Researcher: The target is an anti-sigma factor antagonist from Streptomycetaceae: MFSVEVRQEERGTVLVLRGELDFDSAVQLDEAGHRGPGAAASGPVVVDLAALTFCDSSGISALLRLYRDLSAQGRALRLAAVPPTVRRLFTLTGLDQIFTVHADVHEALAAAPAGPDTAPGAGAPAPQNRKESA

The starting binder is a nanobody, numbered sequentially along its chain: EVQLVESGGGVVQPGGSLRLSCAASGFVFITYDMSWVRQAPGKGPEWVSSIDPLGSSTFYADSVKGRFTISRDNSKNTLYLQMNSLRPEDTALYYCARERSPGSYELDKSSQGTLVTVSS

A model of the two together, with the target as the first chain:
Amino acid sequence: MFSVEVRQEERGTVLVLRGELDFDSAVQLDEAGHRGPGAAASGPVVVDLAALTFCDSSGISALLRLYRDLSAQGRALRLAAVPPTVRRLFTLTGLDQIFTVHADVHEALAAAPAGPDTAPGAGAPAPQNRKESA
Amino acid sequence: EVQLVESGGGVVQPGGSLRLSCAASGFVFITYDMSWVRQAPGKGPEWVSSIDPLGSSTFYADSVKGRFTISRDNSKNTLYLQMNSLRPEDTALYYCARERSPGSYELDKSSQGTLVTVSS
């Protein structure tokens, strides 16, 4: 019960994930990442995780492959609405430094080009030590 | 510059074990599926094993299942192949490679290789 919906927006492309991203479904994300950019595809790619109900390490591997493929095209990958269980997987696997995370799609599409200095933490109460680890 | 440098080859008796290492640099290692490939003298290359970016999925040729274990340490940018219960037919040049992308099966970059000789 996994699906990827591709939405082209003025400021980028949104991939809306629904259901369970795991070993069996990861190929659907891989395929969507390869098909995604049509003639109008430019700007960042935002992955909307709000409707994701499950994700394991195979799912994270698929996100890493998507990140790699977009980087080769000069496009940023941004994640939106990351569920707490997925956020925990990022911490356990050390991926906080690779993925740029936003609260929702609107914020992710509005963000300036990504860099370490634009990470969350300007005026934020939470310590940023984890964001600086490799 | 993408580099893959392997080590750990040598001469071993049948039934023995070896552990191969492949040190990666010049690219973001954790974002690539990685493979081990071998080539016996006078033969074409044979795929041995593959592993996904986080090491959660591993794949093996039928000829090595149950004897070889692929692994990776993303904090050290290193790929491993533990080879147990070695047989004379495992004699080959072993090299590591990064995979171009899912579904293509083409290897993007490979190492020079390390020789494994299994002889009685």

Modeller: All structures and binding effects here are computed predictions, not measurements.

Researcher: Were the binder to carry Y32R, how would it fare against its parent, the starting design?

Modeller: Likely far worse. Binder Y32 rests against target R68, and with arginine there, no reliable binding arrangement emerges. Trading an aromatic ring for a positive charge beside another arginine plausibly turns packing into repulsion. Y32 stays.

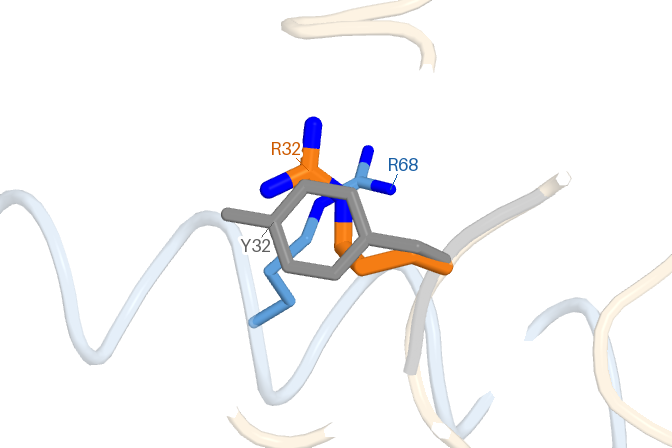
Y32R laid onto the parent's pose near target R68, with the old side chain gray, the new one orange and target residues blue. Only one of the repeated predictions is pictured each time, with dashes for its possible hydrogen bonds; the text follows the consensus of the predictions, so the two can differ.

Researcher: Would T31I be expected to raise or lower binding?

Modeller: Lower it sharply, most likely. Binder T31 touches target L64, Y67 and R68 and makes a backbone hydrogen bond to R68. The isoleucine design cannot be placed with confidence, perhaps because its longer branch fits poorly against this helix. T31 stays.

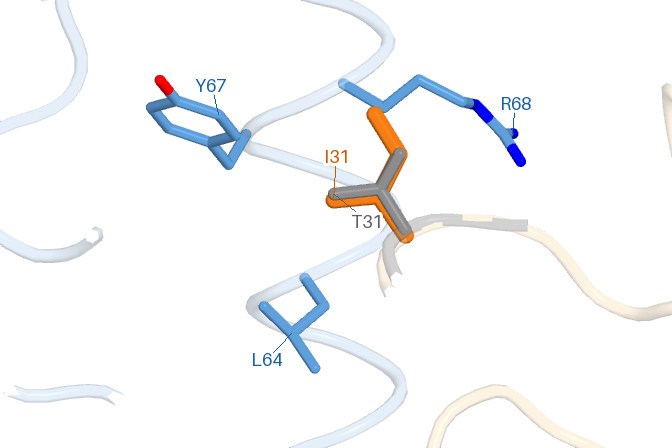
T31I laid onto the parent's pose, with target L64, Y67 and R68.

Researcher: Take P53W. Does it bind more poorly than the parent, as my colleague thinks?

Modeller: Yes, it is predicted to bind far more poorly. Binder P53 sits against target S61 and L64, whereas tryptophan yields no convincing complex. I infer that a large indole cannot occupy the space of a compact proline ring.

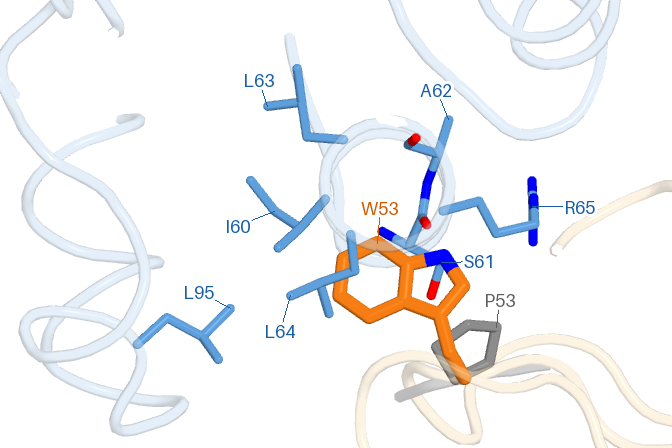
P53W laid onto the parent's pose, with target I60 through R65 and L95.

Researcher: Does L54M undermine what the parent does well?

Modeller: No, it builds on it, with stronger predicted binding. Binder L54 contacts target S57, I60 and L64, with a backbone hydrogen bond to S61. Methionine keeps all of these and adds packing against target S61 and T93. Its flexible, unbranched chain probably reaches farther across the helical surface while remaining nonpolar. This design becomes the parent.

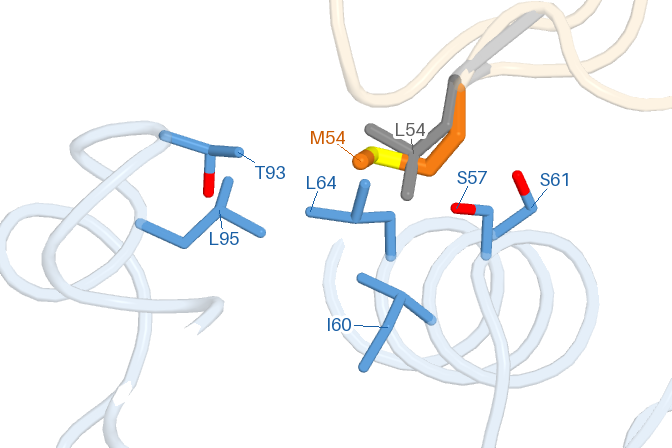
L54M, with the old binder laid onto the new pose, near target S57, I60, S61, L64, T93 and L95.

Researcher: What would you expect from M54Q?

Modeller: Much weaker binding, probably. Glutamine retains most of methionine's contacts but loses target T93. The binder shifts: its I30 trades target L64 for I98, and its R100 gains a backbone hydrogen bond to target R68. The two side chains have similar reach, so the likely cost is a polar amide among hydrophobic neighbours. M54 stays.

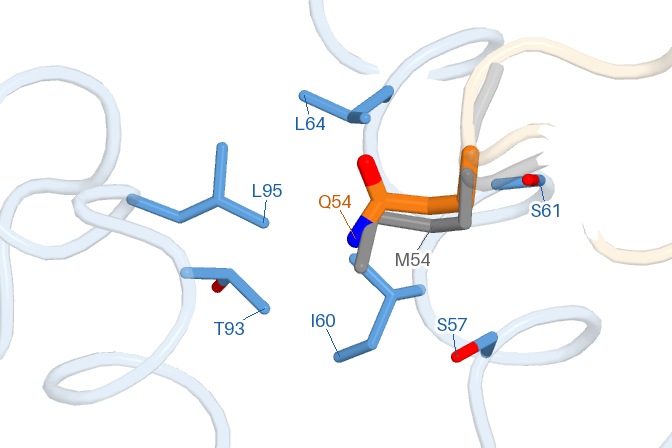
M54Q with target S57, I60, S61, L64, T93 and L95.

Researcher: Does P53L show enhanced affinity over the parent?

Modeller: No, predicted affinity is greatly diminished. In this parent, binder P53 meets target S61, L64 and R65, while the leucine design has no dependable placement. Both leucine and tryptophan are hydrophobic, which suggests that proline's small size or its restraint on the backbone is what matters.

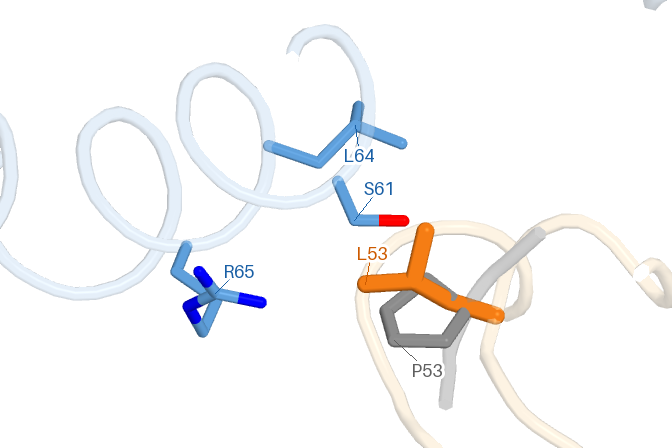
P53L with target S61, L64 and R65.

Researcher: How would a design carrying D33Y fare?

Modeller: Likely far worse than the parent. Binder D33 forms a salt bridge with target R65, and with tyrosine the complex becomes uncertain. The replacement removes a negative charge and adds bulk, and either could contribute.

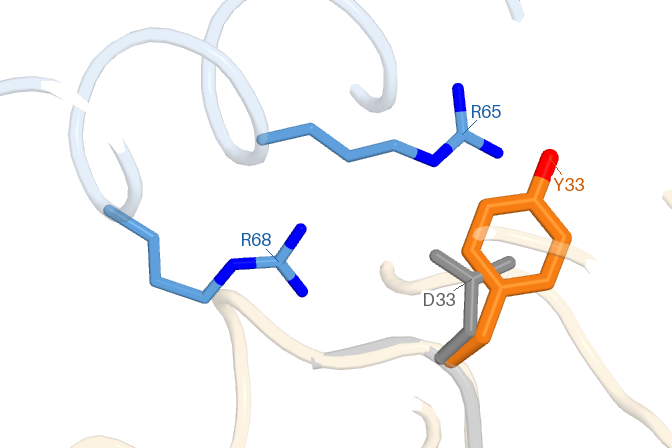
D33Y laid onto the parent's pose, with target R65 and R68.

Researcher: Would D33Q raise or lower binding?

Modeller: Lower it greatly, most likely. The salt bridge to target R65 disappears, and glutamine only grazes target R68. The binder moves, its P102 leaving target R65 while its E99 and R100 gain backbone hydrogen bonds to target R68. Those bonds apparently cannot make up for the lost charge pair.

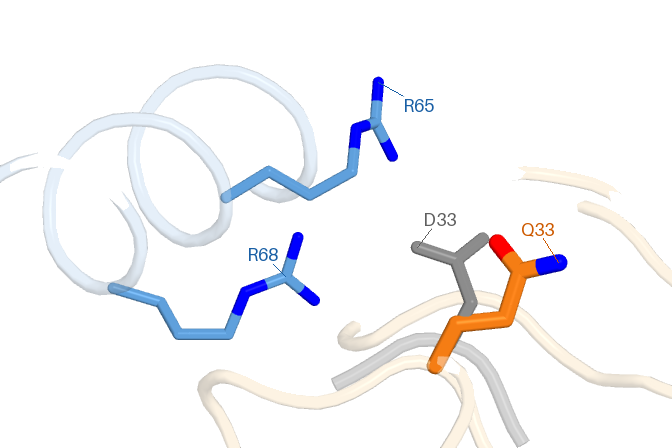
D33Q with target R65 and R68.

Researcher: For D33N, my colleague expects poorer binding than the parent's. Do you agree?

Modeller: Yes, the prediction is far poorer. Asparagine is almost the same shape as aspartate and still hydrogen bonds to target R65, but being neutral, it cannot form the salt bridge. This close comparison points to the charge itself as what binder D33 contributes.

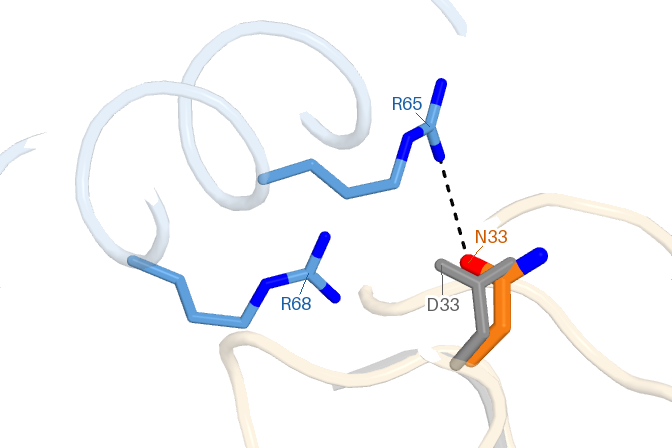
D33N with target R65 and R68.

Researcher: Does T31F undermine the parent's binding?

Modeller: Yes, modelled binding is weaker. Phenylalanine keeps threonine's contacts with target L64, Y67 and R68, including the backbone hydrogen bond, and also reaches target I98. But the binder repositions, so its P53 loses target L64 as its R100 gains a backbone hydrogen bond to target R68. Accommodating the ring may cost more than the added contacts return. T31 stays.

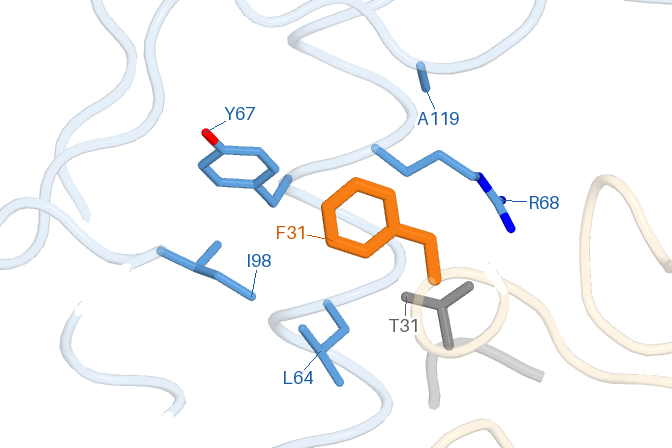
T31F with target L64, Y67, R68, I98 and A119.

Researcher: What would you expect if P102L were applied?

Modeller: Expect roughly unchanged binding. Binder P102 lies against target R65, whereas leucine makes no lasting target contact and the binder settles differently. That proline contact therefore seems dispensable. With no gain, the replacement is not carried forward.

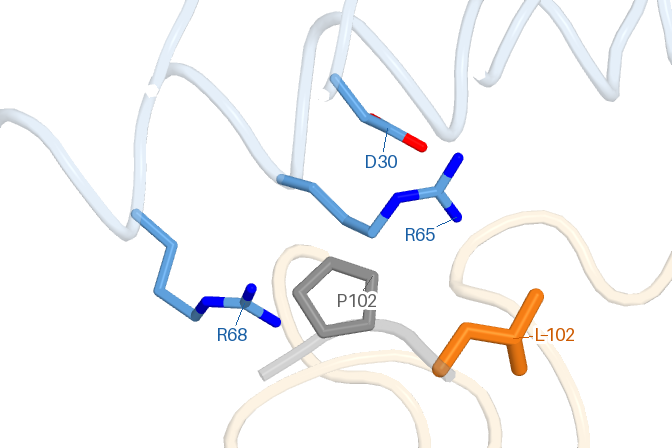
P102L with target D30, R65 and R68.

Researcher: Does D33T enhance affinity?

Modeller: No, computed affinity falls steeply. In place of the salt bridge, threonine merely brushes target R65 and R68. As the binder shifts, its T31 loses target L64 and its P102 loses target R65. A hydroxyl appears to be no substitute for the carboxylate.

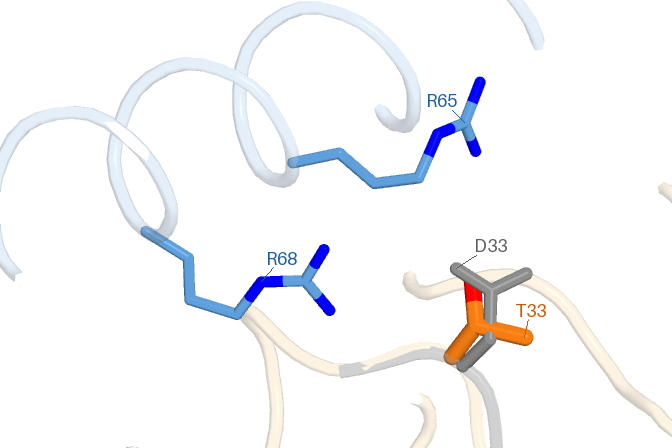
D33T with target R65 and R68.

Researcher: Were the binder to carry R100A, how would it compare?

Modeller: Likely on par with the parent. Binder R100 has only glancing contact with target R68, and so does alanine, although the binder's placement changes. The long, charged side chain seems to contribute little overall here. The parent keeps R100.

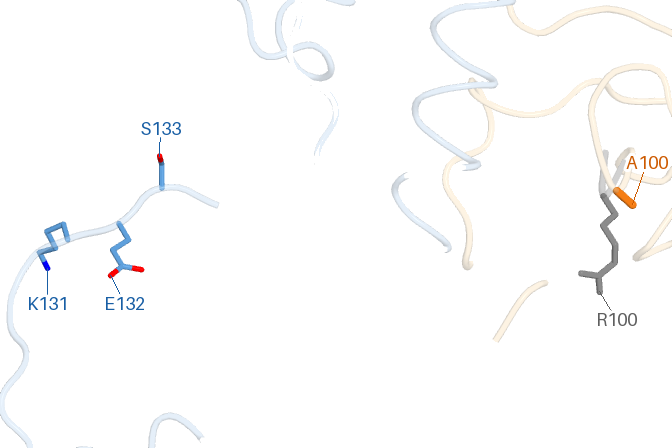
R100A with target K131, E132 and S133.

Researcher: Should D33A raise or lower binding?

Modeller: Lower it by a wide margin, most likely. Alanine cannot pair with target R65 as aspartate does, and no trustworthy complex results. Small, bulky and polar neutral replacements all fare badly at this position, consistent with a need for negative charge. D33 stays.

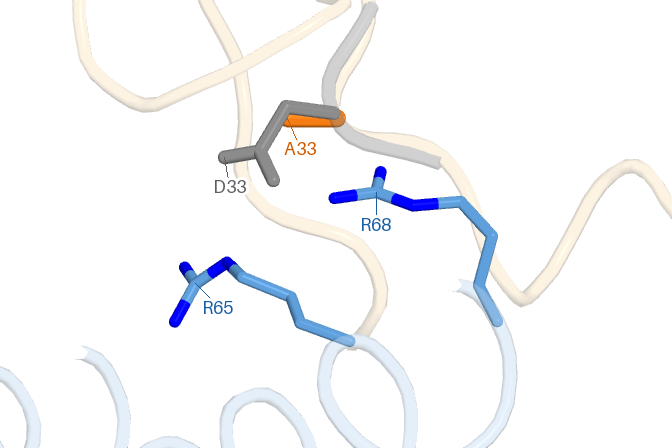
D33A laid onto the parent's pose, with target R65 and R68.

Researcher: Consider L107F. Is it true, as my colleague thinks, that it binds more poorly than the parent?

Modeller: No, it is predicted to bind more strongly. Neither leucine nor phenylalanine at binder position 107 touches the target consistently. The binder's placement shifts, but the contacts do not explain the gain. The parent now carries L54M+L107F.

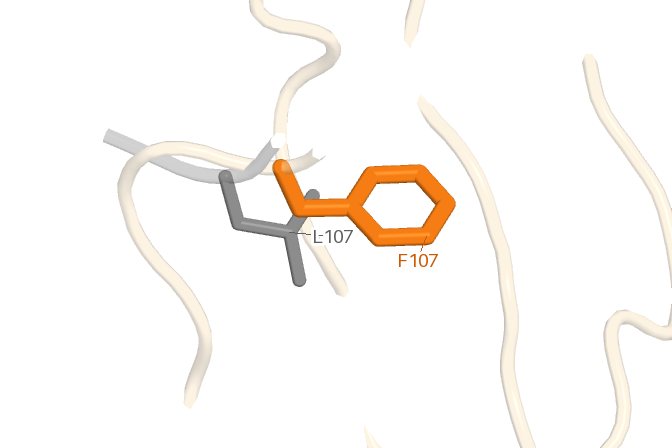
L107F, with no target residue close enough to be drawn.

Researcher: Does Y32W undermine what this parent does well?

Modeller: No, it improves predicted binding. Tryptophan lies against target R68, as tyrosine does. The binder adjusts, and its S56 loses a hydrogen bond to target S58. A broader aromatic face may suit the positively charged end of arginine better, which would also fit the poor result for Y32R, though that is an inference. W32 is kept.

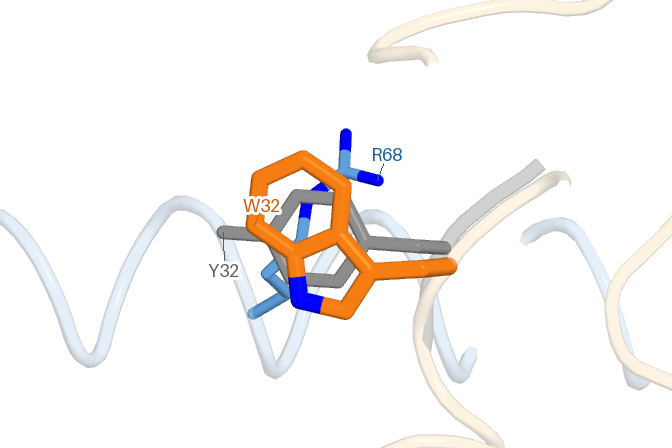
Y32W with target R68.

Researcher: Which design is best overall?

Modeller: Y32W+L54M+L107F, which has a confidently modelled interface and is predicted to bind far better than the start: EVQLVESGGGVVQPGGSLRLSCAASGFVFITWDMSWVRQAPGKGPEWVSSIDPMGSSTFYADSVKGRFTISRDNSKNTLYLQMNSLRPEDTALYYCARERSPGSYEFDKSSQGTLVTVSS

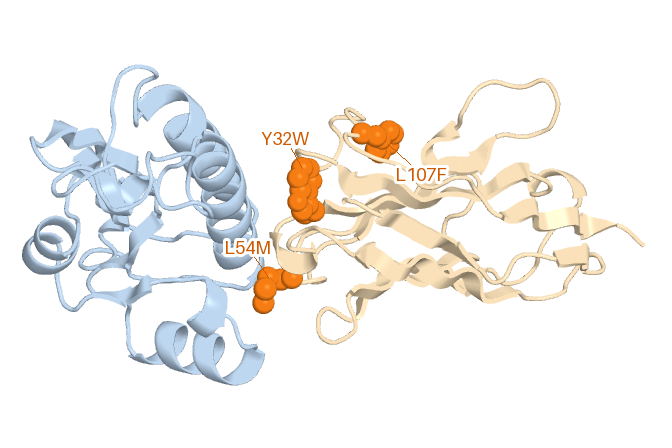
The whole final complex, with the target pale blue, the binder pale orange and the side chains changed by Y32W+L54M+L107F as orange spheres.

Researcher: What does this target want from a binder?

Modeller: The predictions favor aspartate at binder position 33 to pair with target R65, and a broad aromatic ring at 32 against target R68. At binder position 54 they favor a flexible, nonpolar methionine, which in the final design spreads over target S57, I60, S61, L64, T93 and L95. Compact T31 and P53 on the binder suit the helix around target L64.

Other contacts support the final interface, though no replacement probes them: binder I30 meets target L64, binder D52 hydrogen bonds to target S61, and binder S57 and F59 rest against target F23. Binder F107 is favored without a clear structural reason. Binder positions 100 and 102 tolerate the replacements tried, but R100 forms a salt bridge with target D69 in the final design, so its tolerance may not carry over.

On the binder, the predictions argue against removing the charge at 33, placing arginine at 32, putting a polar amide at 54, or enlarging 31 or 53.